The target is the ribonuclease P protein component from the Microgenomates group.

Target sequence: MLPKKNRLTLKADFQTVLKQGKIQHAKYYAFSCVLTEAPEKKVGIIVSNKISKKAVERNKIRRAARAAAQEMLENLPNGILGVFLAKPQANLQTHGVLNKDAREVLKKVV

Starting nanobody, numbered sequentially along the chain: EVQLVESGGGLVQAGGSLRLSCVASGINYDIYLMAWYRQPPGNERDWVATIQGTSISYADSVKGRFTVSRDNAKNTLYLQMNSLEPEDTATYYCWDGTKQIWGQGTLVTVSS

All structures and outcomes here come from computer prediction, and none has been tested by experiment.

## Design 1: residue 57

Does S57L in CDR2 change how strongly the starting nanobody is predicted to bind? Yes, it is predicted to bind more strongly. The starting binder has no reliable placement on the target, whereas the new one settles with Leu57 grazing target Ile23, Gln24 and His25. Leucine plausibly offers Ile23 a nonpolar partner that serine cannot, although the contact is light. This design becomes the incumbent, the best so far.

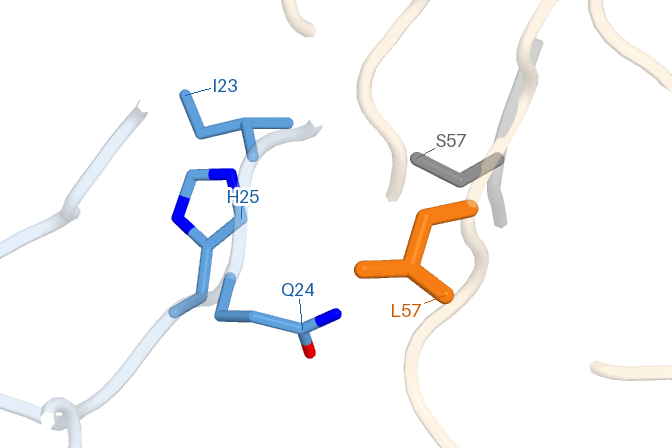
S57L beside target Ile23, Gln24 and His25, with the old side chain gray, the new one orange and target residues blue. Each close-up shows one of several predicted models, with close polar atoms joined by dashes; only those that persist from model to model count as bonds in the text.

## Design 2: residues 33 and 57

Does L33F/L57E raise, lower or preserve predicted binding? It lowers it greatly. In the incumbent, binder Leu33 in CDR1 rests against target Ile23, which binder Leu57 also brushes. With a larger ring at one position and a charge at the other, the model finds no dependable pose. Either could disturb this nonpolar contact. The incumbent stays.

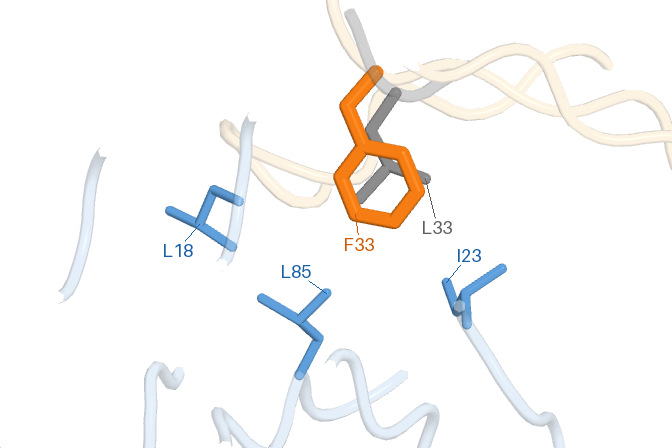
L33F with target Leu18, Ile23 and Leu85.

## Design 3: residues 33 and 50

With L33F/T50P, would the binder be expected to hold the target more firmly? No, far less firmly. Binder Thr50 in CDR2 lies against target Ile23 and hydrogen-bonds to target His25. Proline has no hydroxyl and constrains the backbone, while Phe33 again adds bulk. The pose becomes uncertain, the two effects cannot be separated, and neither substitution is kept.

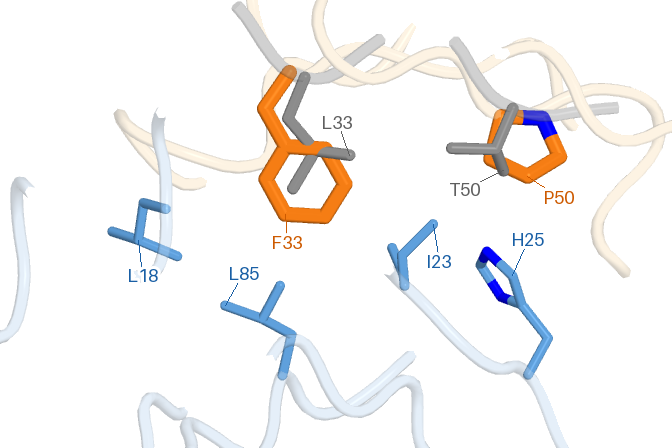
L33F/T50P with target Leu18, Ile23, His25 and Leu85.

## Design 4: residues 57 and 100

Would L57N/Q100Y leave the binder binding any differently in the model? Yes, more weakly. Binder Gln100 in CDR3 sits against target Ile46 and Ser48, and tyrosine puts a rigid ring in its place. Asparagine removes the nonpolar side chain near target Ile23. No trustworthy pose emerges to show which matters, and the incumbent stands.

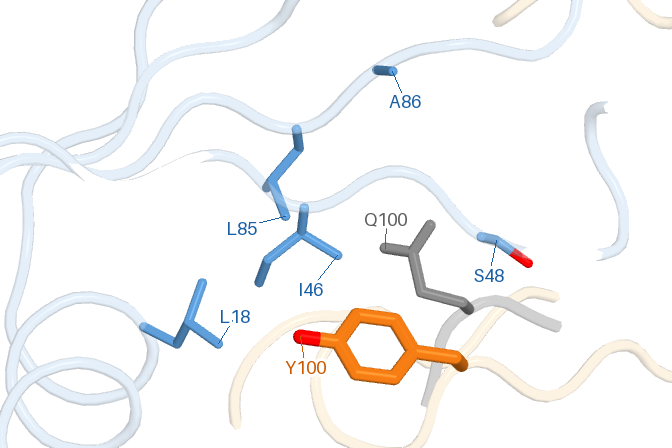
Q100Y with target Leu18, Ile46, Ser48 and Leu85.

## Design 5: residues 28 and 55

Is predicted binding raised, lowered or preserved by N28T/S55N? It is raised. Binder residue 28 in CDR1 makes no lasting contact in either form. In CDR2, Ser55 also makes none, but the longer Asn55 just reaches target Ile23. So faint a contact does not clearly explain the gain. Both substitutions pass into the new incumbent.

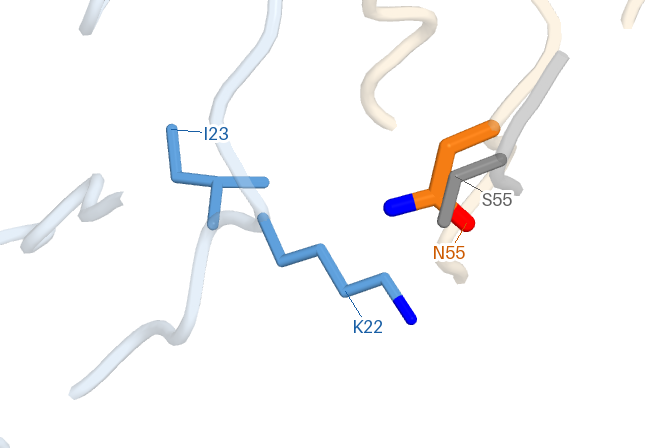
S55N with target Lys22 and Ile23.

## Design 6: residues 98 and 99

Given T98F/K99R in CDR3, is the modelled hold on the target firmer? Yes, it is firmer. Binder Thr98 only skims target Leu18, while Phe98 spreads across the target's helical Gln15, Leu18 and Lys19. An aromatic ring can cover both a leucine and the hydrocarbon stems of polar side chains. Binder residue 99 has no consistent contact before or after, so Phe98 is the likelier contributor, though it is not tested alone here. Both are carried forward.

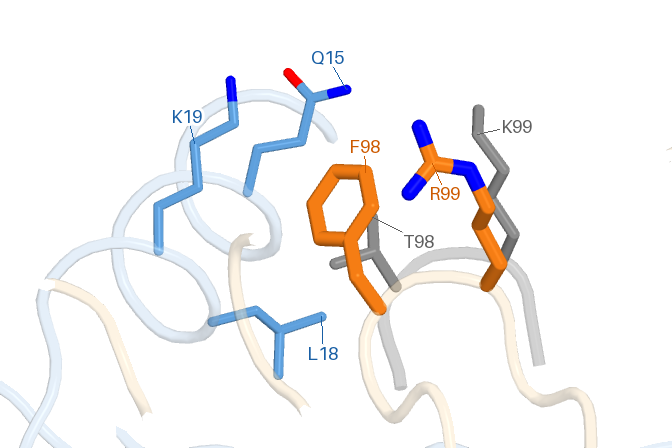
T98F/K99R with target Gln15, Leu18 and Lys19.

## Design 7: residue 57

Does L57F make any difference to predicted binding? Yes, it makes it much weaker. Binder Leu57 touches target Ile23 only lightly, yet with phenylalanine there the binder cannot be placed reliably. This single substitution shows that nonpolar character is not enough, and suggests that size or shape also matters. Leu57 stays.

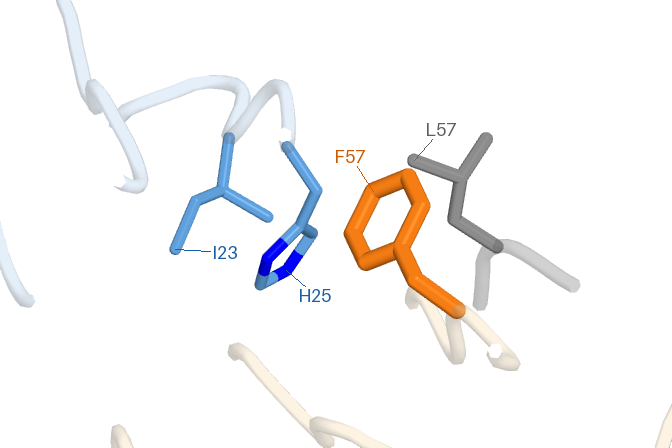
L57F with target Ile23 and His25.

## Design 8: residues 32 and 57

Does Y32G/L57Q strengthen, weaken or preserve computed binding? It weakens it sharply. Binder Tyr32 in CDR1 lies against target Lys19, and glycine removes that side chain altogether. Glutamine makes binder position 57 polar beside target Ile23. Either loss could account for the absence of a settled pose, and the incumbent remains.

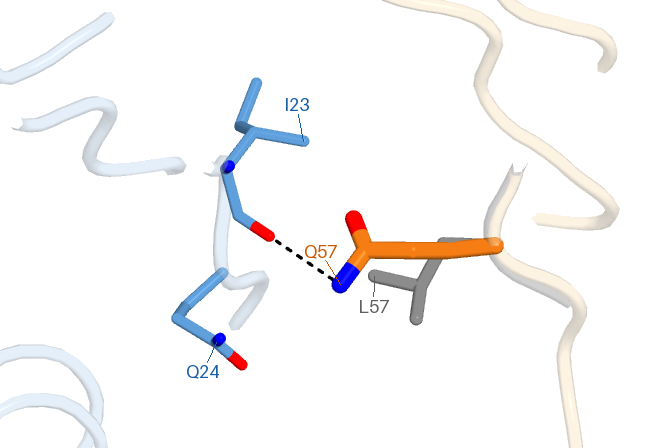
L57Q with target Ile23 and Gln24.

## Design 9: residues 50 and 97

Would a binder carrying T50A/G97A be predicted to grip more firmly? No, much less firmly. Ala50 cannot make binder Thr50's hydrogen bond to target His25, and offers less surface to target Ile23. Binder Gly97 in CDR3 just meets target Leu85, where an added methyl could alter the fit or the loop's shape. The pose is unresolved, and both substitutions are dropped.

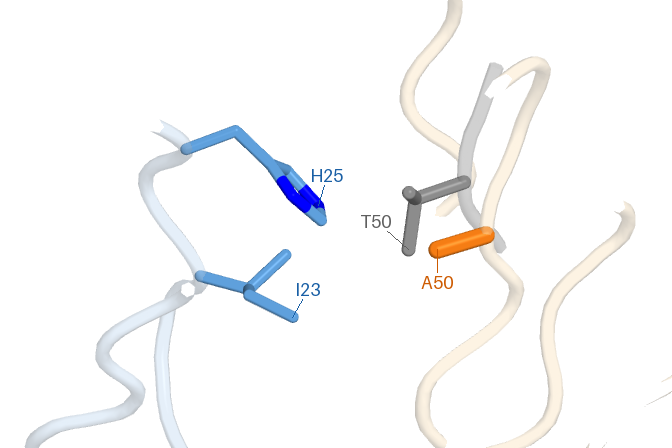
T50A with target Ile23 and His25.

## Design 10: residues 32 and 55

Is the binder expected to bind any differently with Y32S/N55D? Yes, far more weakly. Binder Ser32 keeps only a trace of tyrosine's contact with target Lys19. Binder Asn55 has no persistent contact in this incumbent, and Asp55 merely brushes target Lys22 despite their opposite charges. Binder Leu33 gains contact with target Leu18, but perhaps too little to offset the missing ring. Neither substitution is retained.

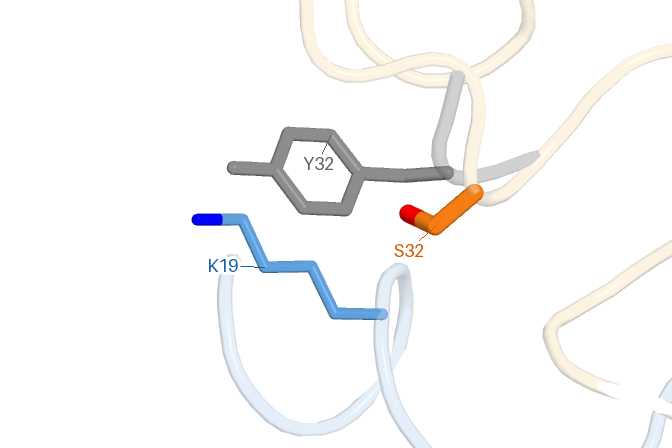
Y32S with target Lys19.

## Design 11: residues 33 and 97

Does L33I/G97Y increase, reduce or maintain predicted binding? It reduces it greatly. Binder Ile33 meets target Leu18 as well as Ile23, and binder Tyr97 presses on target Leu85, which glycine only grazes. Elsewhere, binder Tyr37, Gln52 and Leu57 gain contacts with target Pro88, Leu18 and His25, respectively.

However, binder Thr50 loses target Ile23, and binder Phe98 loses target Lys19. The added bulk may shift the binder into a poorer fit, so new contacts alone are no guide. The incumbent holds.

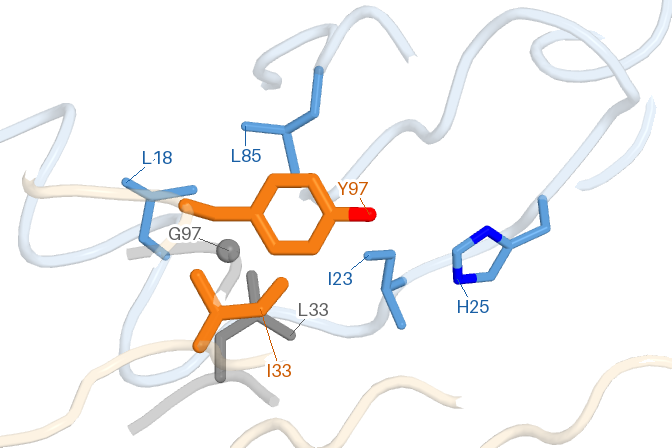
L33I/G97Y with target Leu18, Ile23, His25 and Leu85.

## Design 12: residue 100

With Q100F, does the model give the binder a firmer hold? No, a less firm one. Binder residue 100 lies against target Ile46 as either glutamine or phenylalanine, so the contacts do not explain the decline. Together with the tyrosine in design 4, it suggests that a flexible polar side chain suits this spot better than a ring. Gln100 stays.

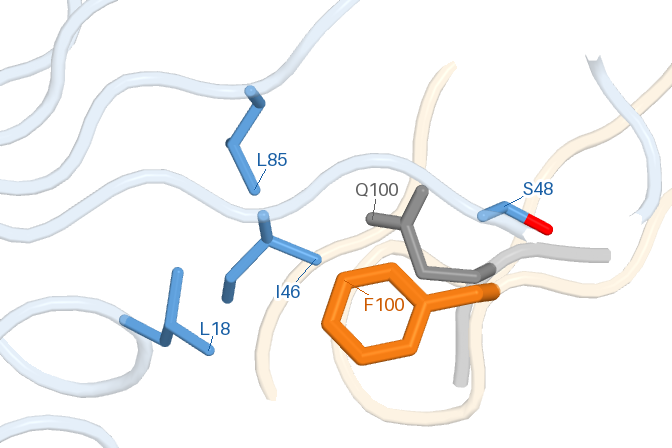
Q100F with target Leu18, Ile46, Ser48 and Leu85.

## Design 13: residues 33 and 50

Would L33F/T50K alter the predicted strength of binding? Yes, it would be much weaker. Binder Leu33 and Thr50 both rest on target Ile23, and both replacements are larger. Lysine also puts a charge where threonine hydrogen-bonds to target His25. Crowding is a plausible cause, but there is no dependable pose to confirm it. The incumbent is unchanged.

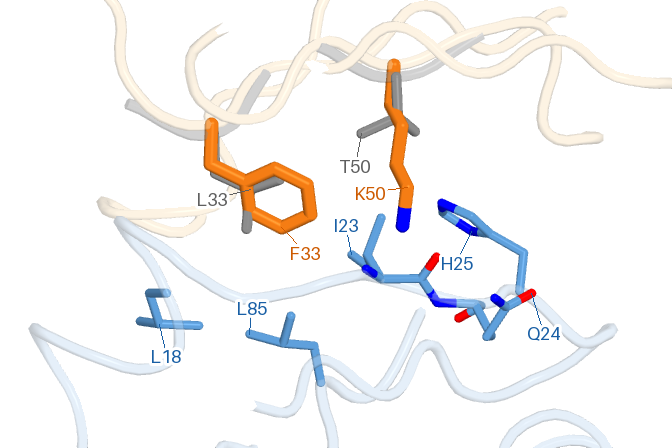
L33F/T50K laid onto the earlier design's pose, with target Leu18, Ile23, His25 and Leu85.

## Design 14: residue 30

Does D30P in CDR1 raise, lower or preserve modelled binding? It raises it. Neither aspartate nor proline at this binder position keeps contact with the target, so the effect appears indirect. Proline restricts the backbone and may steady the loop that carries binder Tyr32 and Leu33. Pro30 joins the incumbent.

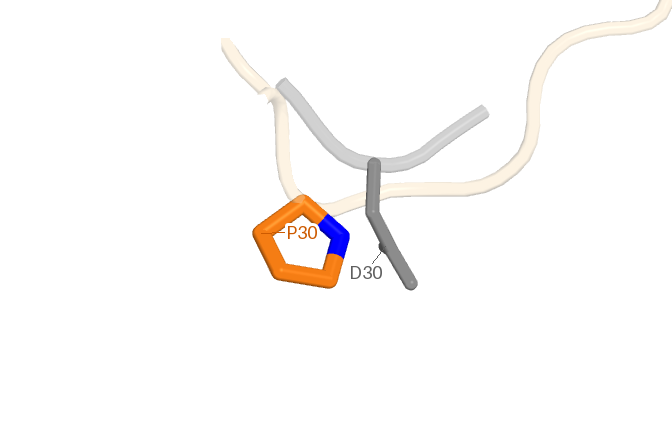
D30P with the old binder laid onto the new pose and no target residue close enough to be drawn.

## Design 15: residues 29 and 52

If the binder carries Y29E/Q52T, is it expected to hold on more firmly? Yes, more firmly. Binder Tyr29 in CDR1 has no regular partner, whereas Glu29 forms a salt bridge with target Lys19. In CDR2, binder Gln52 hydrogen-bonds to target Ser32 and to the backbone of target Leu18 and Ile23, while resting on Gly21 and Ile23. Thr52 keeps only the packing against Ile23.

Nearby, binder Thr54 gains a hydrogen bond to the backbone of target Gln20, and binder Thr54 and Asn55 settle against target Lys22. The charge pair, the reseated loop or both may outweigh the lost bonds. Both substitutions are kept.

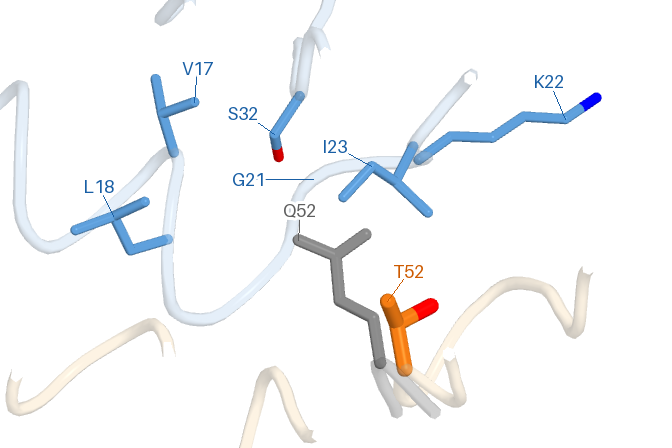
Q52T with target Leu18, Gly21, Lys22, Ile23 and Ser32.

## Design 16: residues 32 and 52

Does Y32F/T52S change how well the binder is predicted to bind? Yes, it is predicted to bind far more weakly. Binder Phe32 still lies against target Lys19. Binder Ser52 trades threonine's contact with target Ile23 for a hydrogen bond to the backbone of target Gly21, and binder Thr54 loses its contacts with target Gln20 and Lys22. The visible changes point to CDR2, but the missing tyrosine hydroxyl could also matter. The incumbent stays.

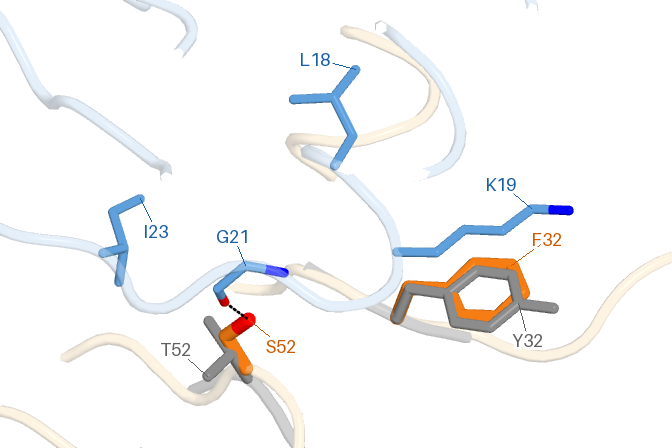
Y32F/T52S with target Leu18, Lys19, Gly21 and Ile23.

## Design 17: residues 33 and 55

Is computed binding raised, lowered or preserved by L33R/N55D? It is lowered steeply. Arginine puts a long, charged side chain where binder Leu33 meets target Ile23. Binder Asn55 rests on target Lys22 and hydrogen-bonds to the backbone of target Ile23, and aspartate lacks its amide donor. Either change might explain why no clear pose results. Neither is adopted.

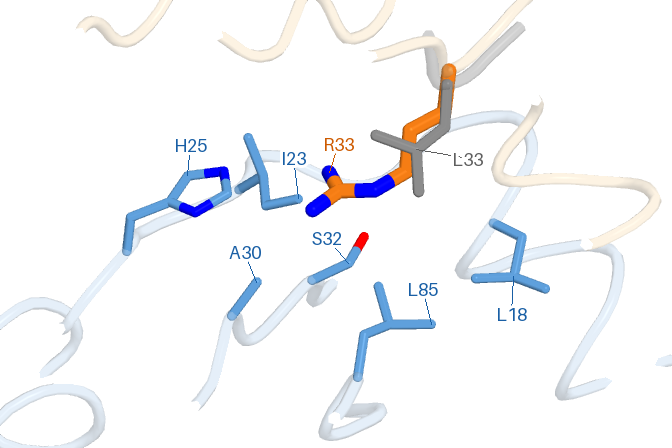
L33R laid onto the earlier design's pose, with target Leu18, Ile23, His25 and Leu85.

## Design 18: residues 31 and 55

Would I31L/N55Q give a firmer predicted hold on the target? Yes, a firmer one. Binder residue 31 in CDR1 has no sustained contact either way. Binder Gln55 keeps asparagine's contact with target Lys22 and its hydrogen bond to the backbone of target Ile23, and now also lies against Ile23.

Meanwhile, binder Thr50 and Thr52 stop packing against target Ile23, and binder Thr54 loses its bond to target Gln20. The longer amide may suit this strand better, but the mixed changes leave the cause open. The pair enters the incumbent.

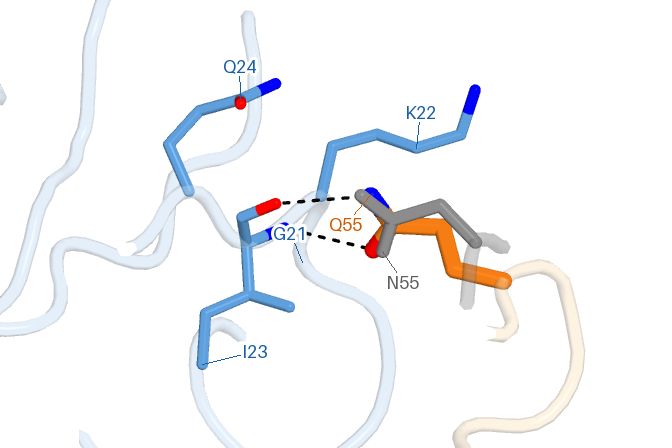
N55Q with target Gly21, Lys22, Ile23 and Gln24.

## Design 19: residue 98

Would F98H leave predicted binding any different from the incumbent's? Yes, much weaker. Binder Phe98 covers target Gln15, Leu18 and Lys19, and with the smaller, more polar histidine the binder has no reliable placement. Since threonine hardly reaches this helix, the site seems to need a broad nonpolar surface. Phe98 stays.

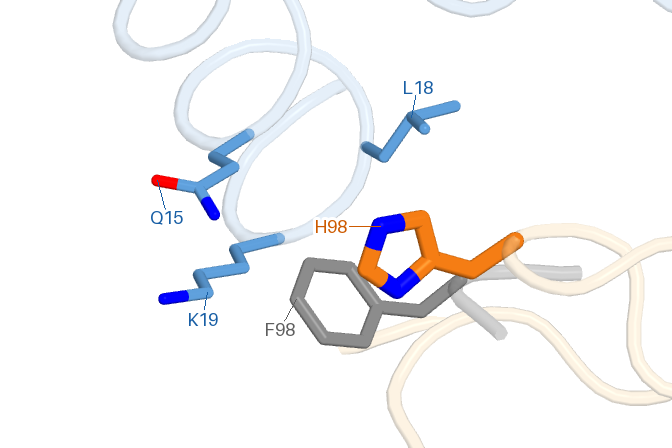
F98H with target Gln15, Leu18 and Lys19.

## What the predictions favor

The best overall is design 18, which carries N28T/Y29E/D30P/I31L/Q52T/S55Q/S57L/T98F/K99R. It has a confidently modelled interface and is predicted to bind far better than the starting nanobody.

Final sequence: EVQLVESGGGLVQAGGSLRLSCVASGITEPLYLMAWYRQPPGNERDWVATITGTQILYADSVKGRFTVSRDNAKNTLYLQMNSLEPEDTATYYCWDGFRQIWGQGTLVTVSS

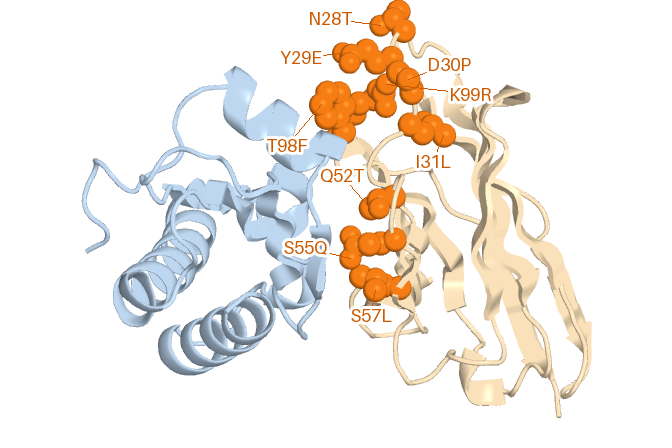
The whole final complex, with the target pale blue, the binder pale orange and side chains that differ from the start as orange spheres.

On the target helix bearing Gln15, Leu18 and Lys19, the predictions favor a large nonpolar ring at binder position 98, with binder Tyr32 and an acidic Glu29 both meeting Lys19. Along the target strand from Lys22 to His25, they favor leucines at binder positions 33 and 57 against Ile23, a neutral amide at 55 bonding to the backbone, and Thr50 bonding to His25. Proline at binder position 30 helps without a direct contact.

Binder Trp95 and Gln100 cover target Leu85 and Ile46. The nanobody's framework supplies the rest, though it is never varied: binder Trp47 meets target His25, and binder Tyr37, Glu44, Arg45, Asp46 and Trp102 meet the patch formed by target Lys50, Lys87, Pro88 and Gln89.

The clearest things to avoid, each tested alone, are phenylalanine at binder position 57 or 100 and histidine at 98. The predictions also disfavor replacing binder Tyr32, Leu33, Thr50 or Gly97, and placing serine at 52, aspartate at 55 or polar residues at 57, although that evidence comes almost entirely from paired substitutions.